A binder for ribosome-binding factor A has to satisfy two kinds of chemistry at once. The site considered here spreads over helices, strands and loops, and mixes hydrophobic side chains with many acidic ones. Covering the hydrophobic groups is generally favorable, but stripping water from a neighboring charge is costly unless the binder offers it a partner.

Target sequence: MSKRTEKVAQAIQHALGDILIKDIKDPKLNLVSISKVEVTPDLKIADVYFTSLRTPADTVKQRLVKAEGALKSRLVKKVRLKYTPNLRFFEDKSTEYTLEISKILQDLDKEESDEK

The starting design was a helical minibinder of 94 residues: SLMEEYLQALINRAFSIKNPKARNFMIIFVILLQAAAESDKVDRLASKMTDSIFAKLFKLAGMSPDEAKEFKKELKKIIKDAKKIKKEEKEEEQ

Here is the predicted structure of the unmutated complex.
């Protein structure tokens, strides 16, 4: 990727992460992180890699695809792109520490009835 | 809410981190903290985040021992501050 497309990709990653935390109220998209974005050289497609700590990745992907229009609408306001890229969503399986963090979260969920 | 404002400030500061590994780790940690705060389990999260757990996580994230030492101090302070904010929120709801 060029330096320009790299900067655009980082801006999109930051904006989508912020949008998911602040603006999207779907509880199935709660606890989803955007770990990487790659853009095509023409800036018309953004490949968005996500990590989910609780909701199964297939469900997260379906919800993100359904929300693409809302995400794009908010994205254009935050990044000021000449044109809004189409978003494609993929699970990021490359971060092993996120698996350990998911285990911590699962243990918190399971222990709410047993622990002090 | 105060907790939501605090977590948002942490996310904004995390995006200023130049190291992509540390940045992504901080964001994921804040998301975990958000989940614990929403379920009133910040104290339980704090008890699970032992030094050995942090060491495991930082090794998996590819952090050097020096990076991990300073980062652990910051994360422990974040947990402590989150516990305080959550307690203050409960008192104001009375």
């Amino acid at each position: 990727m060029s330096k320009r497309t790299e900067k655009v990709a980082q801006a999109i990653q930051h904006a989508l992460g912020d949008i998911l935390i602040k603006d999207i109220k779907d509880p199935k998209l709660n606890l989803v992180s955007i770990s990487k974005v790659e853009v095509t050289p023409d800036l018309k497609i953004a490949d968005v890699y996500f990590t989910s700590l609780r909701t199964p990745a297939d469900t997260v992907k379906q919800r993100l695809v359904k929300a693409e229009g809302a995400l794009k609408s908010r994205l254009v306001k935050k990044v000021r792109l000449k044109y809004t890229p189409n978003l494609r969503f993929f699970e990021d399986k490359s971060t092993e520490y996120t698996l350990e963090i998911s285990k911590i979260l699962q243990d918190l969920d399971k222990e709410e009835s047993d622990e002090k | 809410s105060l907790m939501e404002e605090y977590l948002q400030a942490l996310i904004n500061r995390a995006f200023s981190i130049k190291n992509p590994k540390a940045r992504n780790f901080m964001i994921i940690f804040v998301i975990l903290l958000q989940a614990a705060a929403e379920s009133d389990k910040v104290d339980r999260l704090a008890s699970k985040m032992t030094d050995s757990i942090f060491a495991k996580l930082f090794k998996l994230a590819g952090m050097s021992p020096d990076e991990a030492k300073e980062f652990k101090k910051e994360l422990k302070k974040i947990i402590k501050d989150a516990k305080k904010i959550k307690k203050e929120e409960k008192e104001e709801e009375q």

All structures and binding effects described here were predicted by computation, and none was measured in a laboratory. Each variant was made from, and compared with, the best design so far, called the template. Substitutions were carried forward only where stated.

## Variant 1: positions 24 and 38

Substituting N to Y at position 24 and E to H at position 38 made the modelled interface deteriorate sharply. Both residues lay in binder helix 2, where N24 had only grazed target S35 and Y97, and E38 target N30. The variant could not be placed reliably on the target, and such light original contacts did not explain the loss.

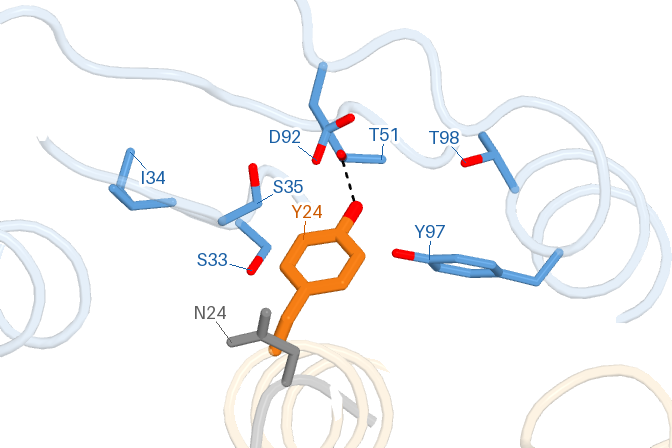
N to Y at position 24 near target S35 and Y97, with the old side chain in gray, the new one in orange and target residues in blue. These views use one predicted model apiece and draw its polar contacts as dashes; a bond that most other predictions lack is treated as absent in the text.

## Variant 2: positions 48 and 60

K to M at position 48, together with L to N at position 60, left predicted binding essentially unchanged. In helix 3, methionine gave up the salt bridge to target E111 but added packing against I104. In helix 4, asparagine still touched target E96 and Y97 but no longer E100, while binder K56 came near the like charge of target K103. Gains and losses may have cancelled, and the template was retained.

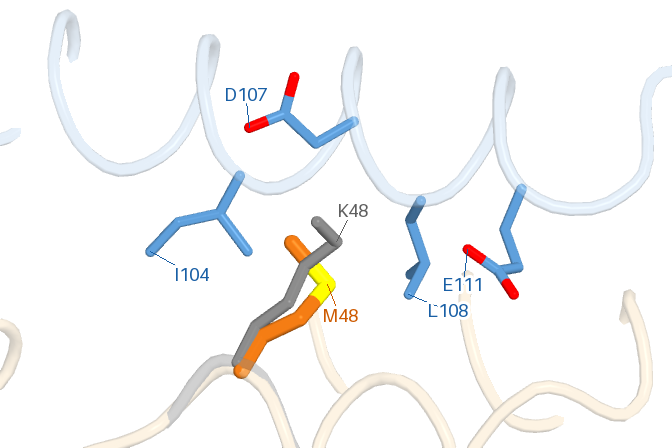
K to M at position 48, with target I104, D107, L108 and E111.

## Variant 3: position 48

On its own, K to E at position 48 was predicted to weaken binding greatly. The lysine had rested against target D107 and L108 and paired with E111. No dependable pose emerged, but a carboxylate here would probably be repelled by those acidic neighbors, a penalty that neutral methionine would have escaped.

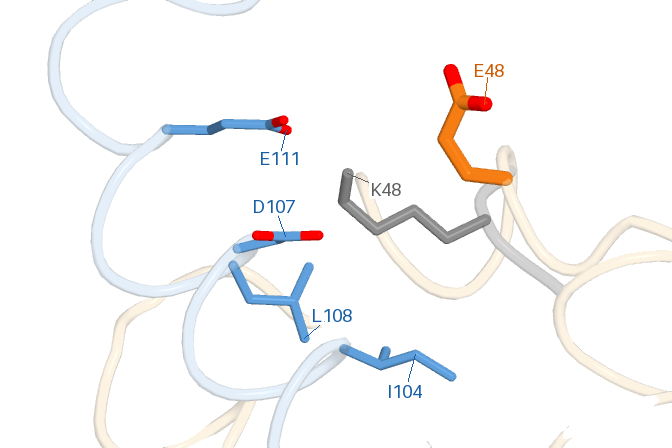
K to E at position 48, overlaid on the template's pose beside target D107 and E111.

## Variant 4: positions 38 and 44

The variant with E to Y at position 38 and R to V at position 44 was inferior by the score. Binder E38 had been marginal to the interface, whereas R44 in helix 3 had formed a salt bridge with target E111 and touched E115. Valine cannot form an ion pair, which may have mattered, although the new binding geometry was uncertain.

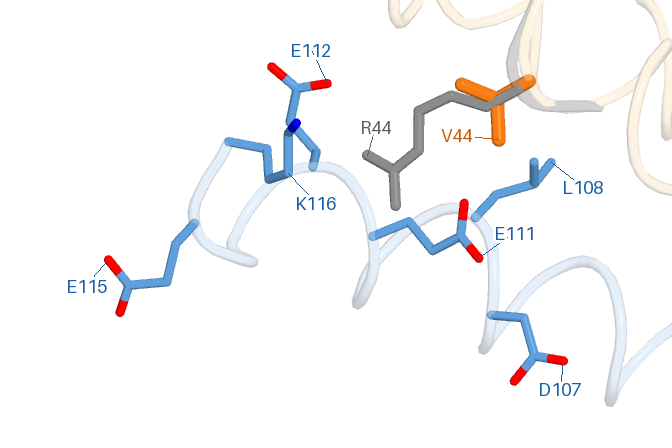
R to V at position 44, with target E111, E112 and E115.

## Variant 5: positions 32 and 34

L to P at position 32 and Q to E at position 34 were expected to reduce affinity severely. In helix 2, L32 had nestled against target I101, I104 and L105, while Q34 merely brushed target I21. The complex could not be modelled with confidence. Proline was the likelier cause, since it offers less hydrophobic surface and interrupts a helix's backbone hydrogen bonding.

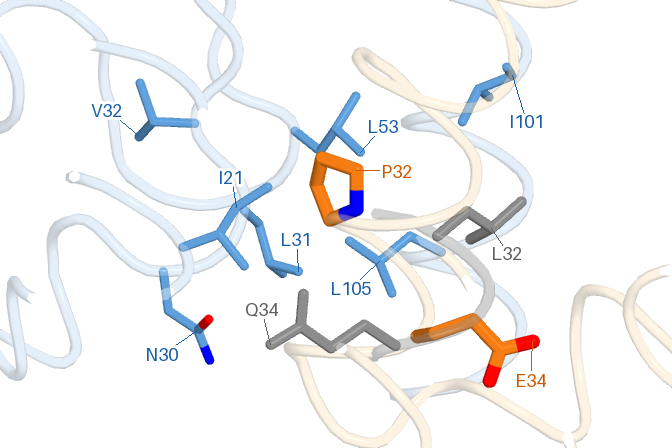
L to P at position 32 and Q to E at position 34, overlaid on the template's pose near target I21, I101 and L105.

## Variant 6: positions 25 and 45

With F to M at position 25 and L to W at position 45, the modelled interface deteriorated badly. Binder F25 had met target Y97 through packing and a backbone hydrogen bond, and binder L45 had lain against target L108. Either the lost ring or the added bulk could have spoiled the fit; no trustworthy pose was available to distinguish them.

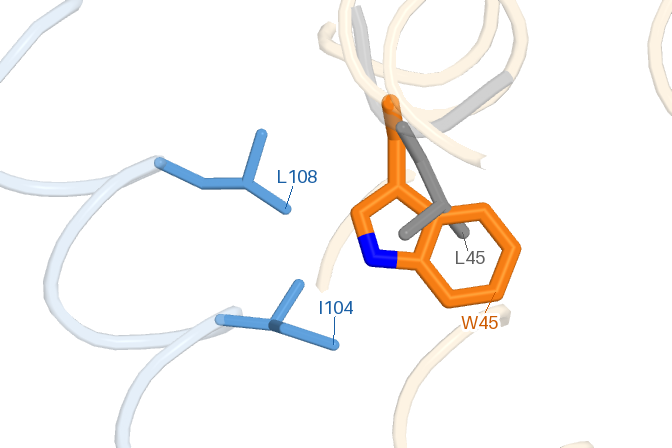
L to W at position 45, superimposed on the template's pose with target I104 and L108.

## Variant 7: positions 31 and 41

Combining I to V at position 31 with K to S at position 41 gave a design far inferior by the score. Binder I31 had covered target L31, S33 and L53. K41, in helix 3, had hydrogen-bonded to the backbone of target L108 and paired with E112. The shorter replacements plausibly fell short of these partners, though their placement remained unresolved.

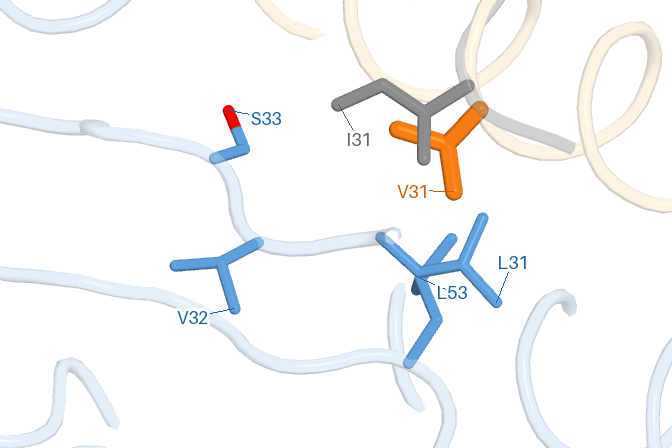
I to V at position 31, overlaid on the template's pose with target L31, S33 and L53.

## Variant 8: positions 25 and 28

F to V at position 25 and I to V at position 28 were predicted to weaken binding substantially. These helix 2 residues had both packed against target Y97, with I28 also reaching target L53 and I101. No convincing complex was obtained, but shrinking both side chains probably left this hydrophobic patch poorly filled.

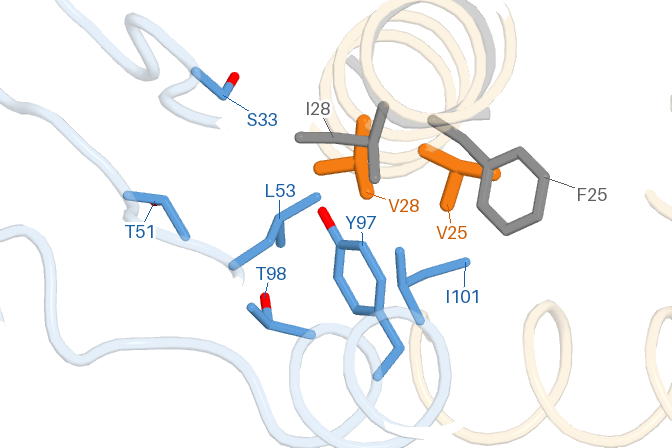
F to V at position 25 and I to V at position 28, with target L53, Y97 and I101.

## Variant 9: positions 27 and 38

After substitution of I to R at position 27 and E to A at position 38, expected affinity fell steeply. The original helix 2 residues had only skimmed target S33 and N30, respectively, and the variant had no well-defined pose. The contacts therefore offered little explanation.

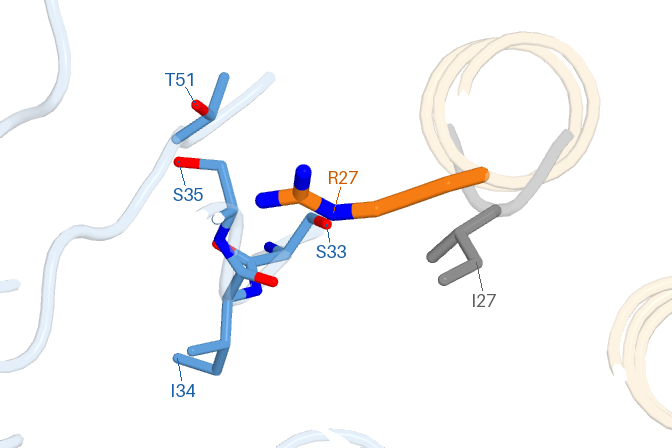
I to R at position 27, laid onto the template's pose near target S33, S35 and T51.

## Variant 10: positions 8 and 15

Q to A at position 8 and F to Y at position 15 improved the modelled interface greatly. Both lay in helix 1. Alanine surrendered the glutamine's hydrogen bond to target D18 and its contact with K22. Where F15 had packed only against target H14, however, tyrosine also reached Q13, G17 and I34, and hydrogen-bonded to the I34 backbone.

Tyrosine keeps the aromatic ring and adds a hydroxyl, which suits a spot where helix surface adjoins accessible strand backbone. This was the likely source of the gain, although neither substitution was tested alone. Both entered the template.

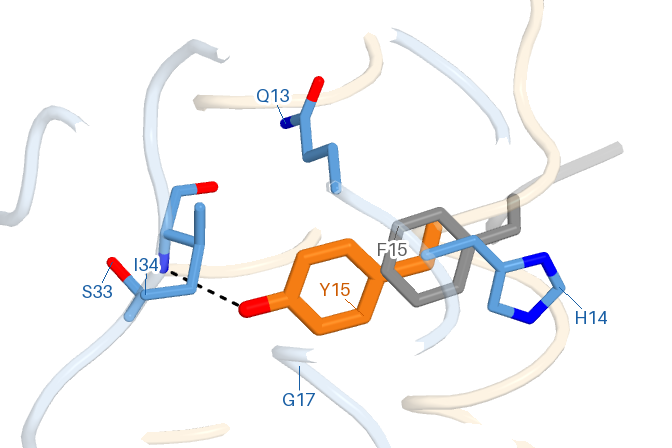
F to Y at position 15, with target Q13, H14, G17 and I34.

## Variant 11: positions 44 and 60

R to Y at position 44 with L to F at position 60 proved far inferior by the score. In this template, binder R44 had touched target L108 and paired with E115, while binder L60 sat against target E96 and Y97. Lost charge or poorly accommodated rings might have been responsible, but the variant's pose was too uncertain to tell.

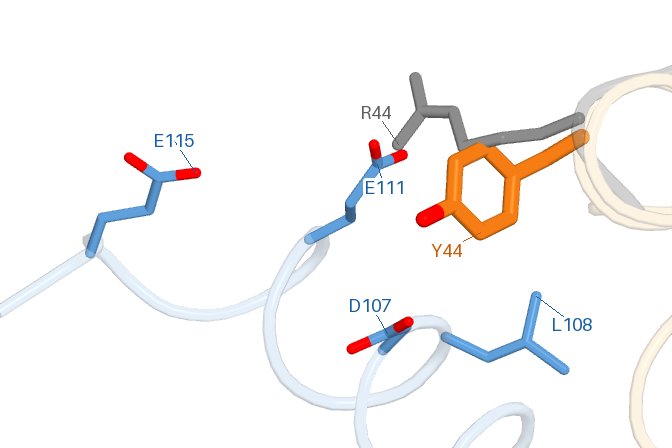
R to Y at position 44, with target L108, E111 and E115.

## Variant 12: position 53

Substituting I to R at position 53 made no appreciable difference to expected affinity. The isoleucine in helix 4 had scarcely reached target I104; arginine packed against it and formed a salt bridge with E100. Elsewhere, binder R23 gained contact with target Q10, while binder I28 lost target L53. The ion pair brought no evident net benefit, and the template stood.

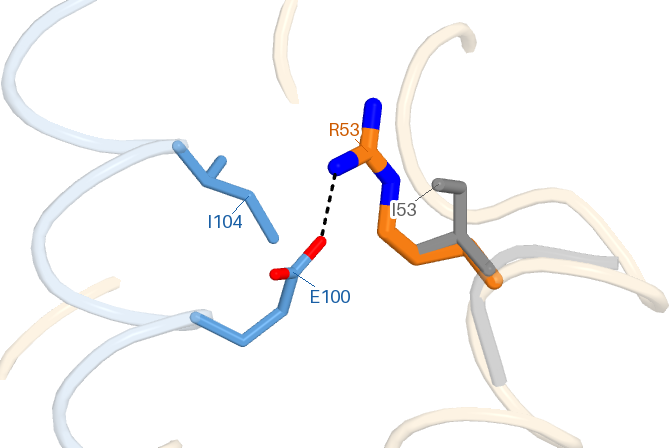
I to R at position 53, with target E100 and I104.

## Variant 13: positions 17 and 38

I to L at position 17 and E to V at position 38 were predicted to weaken binding markedly. Binder I17, in a loop, had no persistent target contact, but E38 hydrogen-bonded to target N30 in this template. Valine's side chain cannot make that bond and is less favorable in helices. Both explanations remained tentative without a reliable pose.

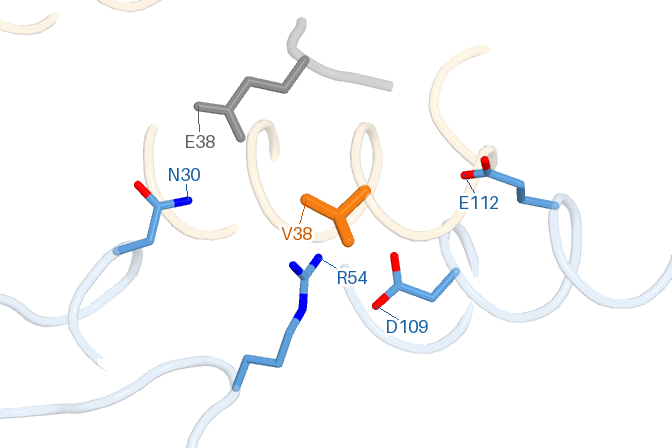
E to V at position 38, overlaid on the template's pose near target N30 and R54.

## Variant 14: positions 31 and 48

Together, I to M at position 31 and K to R at position 48 were expected to enhance affinity. The longer, flexible methionine kept contact with target L31, S33 and L53 and added V32. Binder K48 had packed against target L108 in the template, whereas arginine, with its broad guanidinium group, formed salt bridges with D107 and E111.

Binder N12 also gained a hydrogen bond to target D18, while binder E38 lost its bond to target N30 and binder R44 its packing against target L108. Either substitution could have supplied the benefit, and both were carried forward.

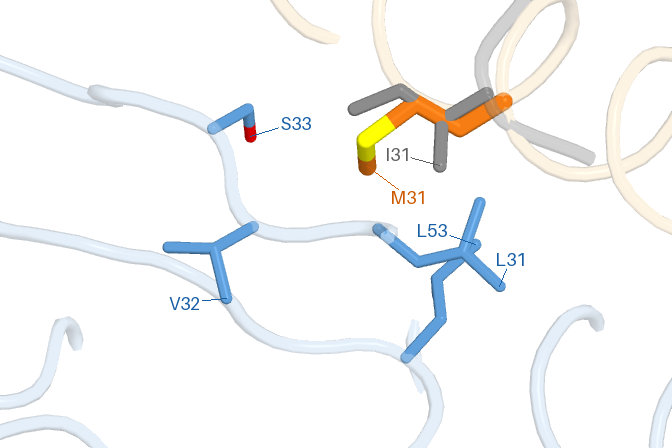
I to M at position 31, with target L31, V32, S33 and L53.

## Variant 15: positions 11 and 61

I to L at position 11 and A to I at position 61 caused a large deterioration of the modelled interface. The new residues kept their respective target partners, I21 and Y97. However, binder N12 lost its hydrogen bonds to target H14 and D18, and binder Y15 lost contact with target G17. Altered side-chain shape may thus have unseated helix 1.

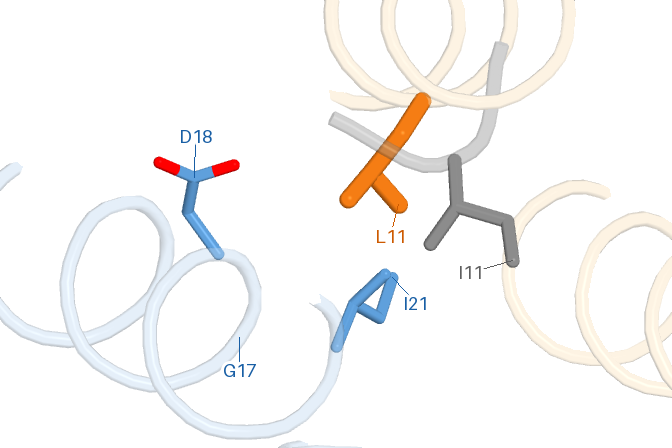
I to L at position 11, with target G17, D18 and I21.

## Variant 16: positions 32 and 44

L to E at position 32 and R to H at position 44 yielded a variant much inferior by the score. Glutamate lost the leucine's packing against target I101 and I104, and touched L53 and L105. Histidine exchanged salt bridges to target E111 and E115 for a hydrogen bond to D109. Binder K41 also let go of target L108, and binder R48 no longer paired with target D107. Placing a charge among hydrophobic groups was probably costly, as was losing ion pairs.

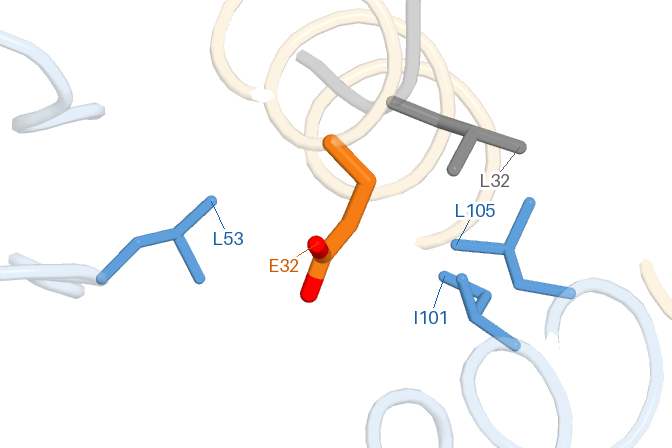
L to E at position 32, with the old binder laid onto the new pose beside target L53, I101 and L105.

## Variant 17: position 12

The single substitution N to S at position 12 was predicted to strengthen binding. Like asparagine, serine in helix 1 made a backbone hydrogen bond to target H14 and a hydrogen bond to D18, so the contacts did not explain the gain. A smaller side chain may have met the same partners with less strain. S12 joined the template.

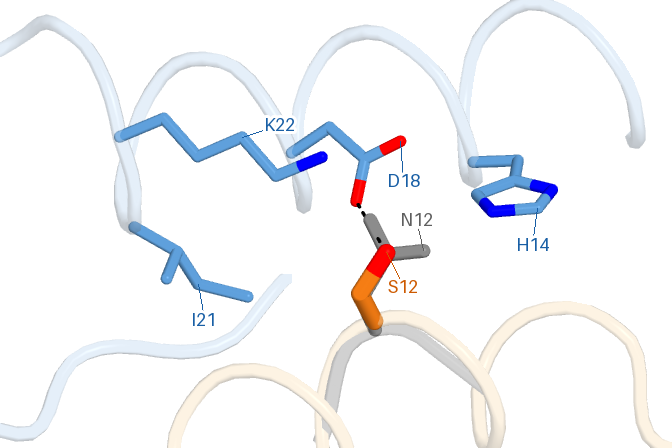
N to S at position 12, with target H14 and D18.

## Variant 18: positions 11 and 48

I to V at position 11 and R to Y at position 48 were expected to reduce affinity. Valine still touched target I21. Tyrosine packed against target I104 and hydrogen-bonded to D107, but the salt bridges to D107 and E111 disappeared. The lost charge, the smaller side chain at position 11, or both could have accounted for the decline.

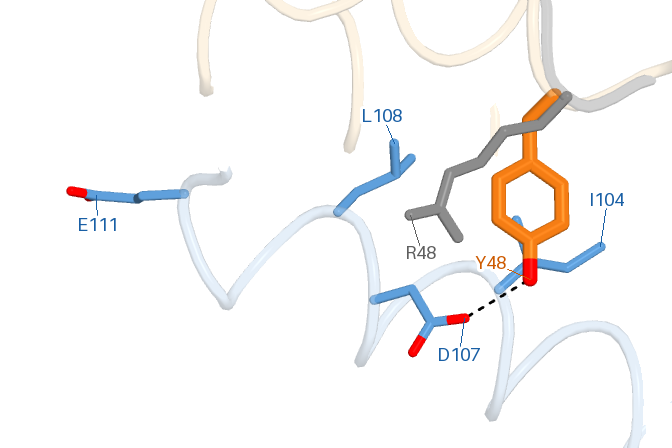
R to Y at position 48, with target I104, D107 and E111.

## The resulting design

Variant 17 was the best design overall, far superior to the start by the score and with a confidently predicted interface. It carried A8, S12, Y15, M31 and R48.

Final sequence: SLMEEYLAALISRAYSIKNPKARNFMIIFVMLLQAAAESDKVDRLASRMTDSIFAKLFKLAGMSPDEAKEFKKELKKIIKDAKKIKKEEKEEEQ

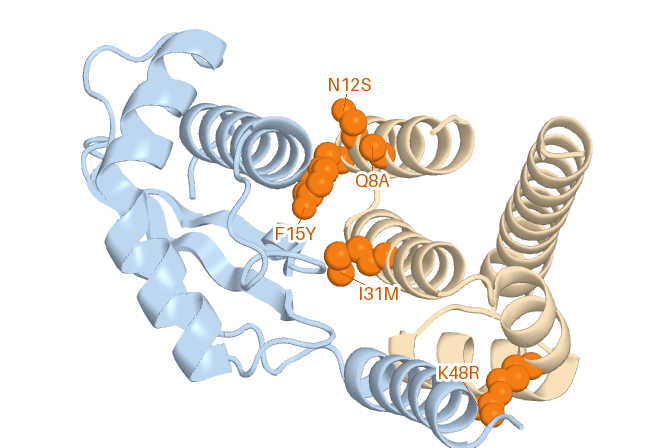
The final complex, with the target in pale blue, the binder in pale orange and side chains that differ from the start as orange spheres.

The predictions favored a hydrophobic center on binder helix 2: F25 against target Y97, I28 and L32 around target I101, and M31 along target L31 to S33. Binder L45, L57, L60 and A61 extended this nonpolar surface. On helix 1, they favored I11 against target I21, a small hydrogen-bonding residue at position 12 for target D18, and tyrosine at position 15 to reach the backbone of target I34. On helix 3, the preferred design presented positive side chains at positions 41, 44 and 48 to the target's acidic stretch from D107 to E115.

The clearest feature to avoid was a negative charge at binder position 48. Paired substitutions, which give less certain evidence, also argued against proline or a charge at position 32, smaller side chains in the hydrophobic center, added bulk at positions 45, 60 and 61, and replacement of E38 or R44.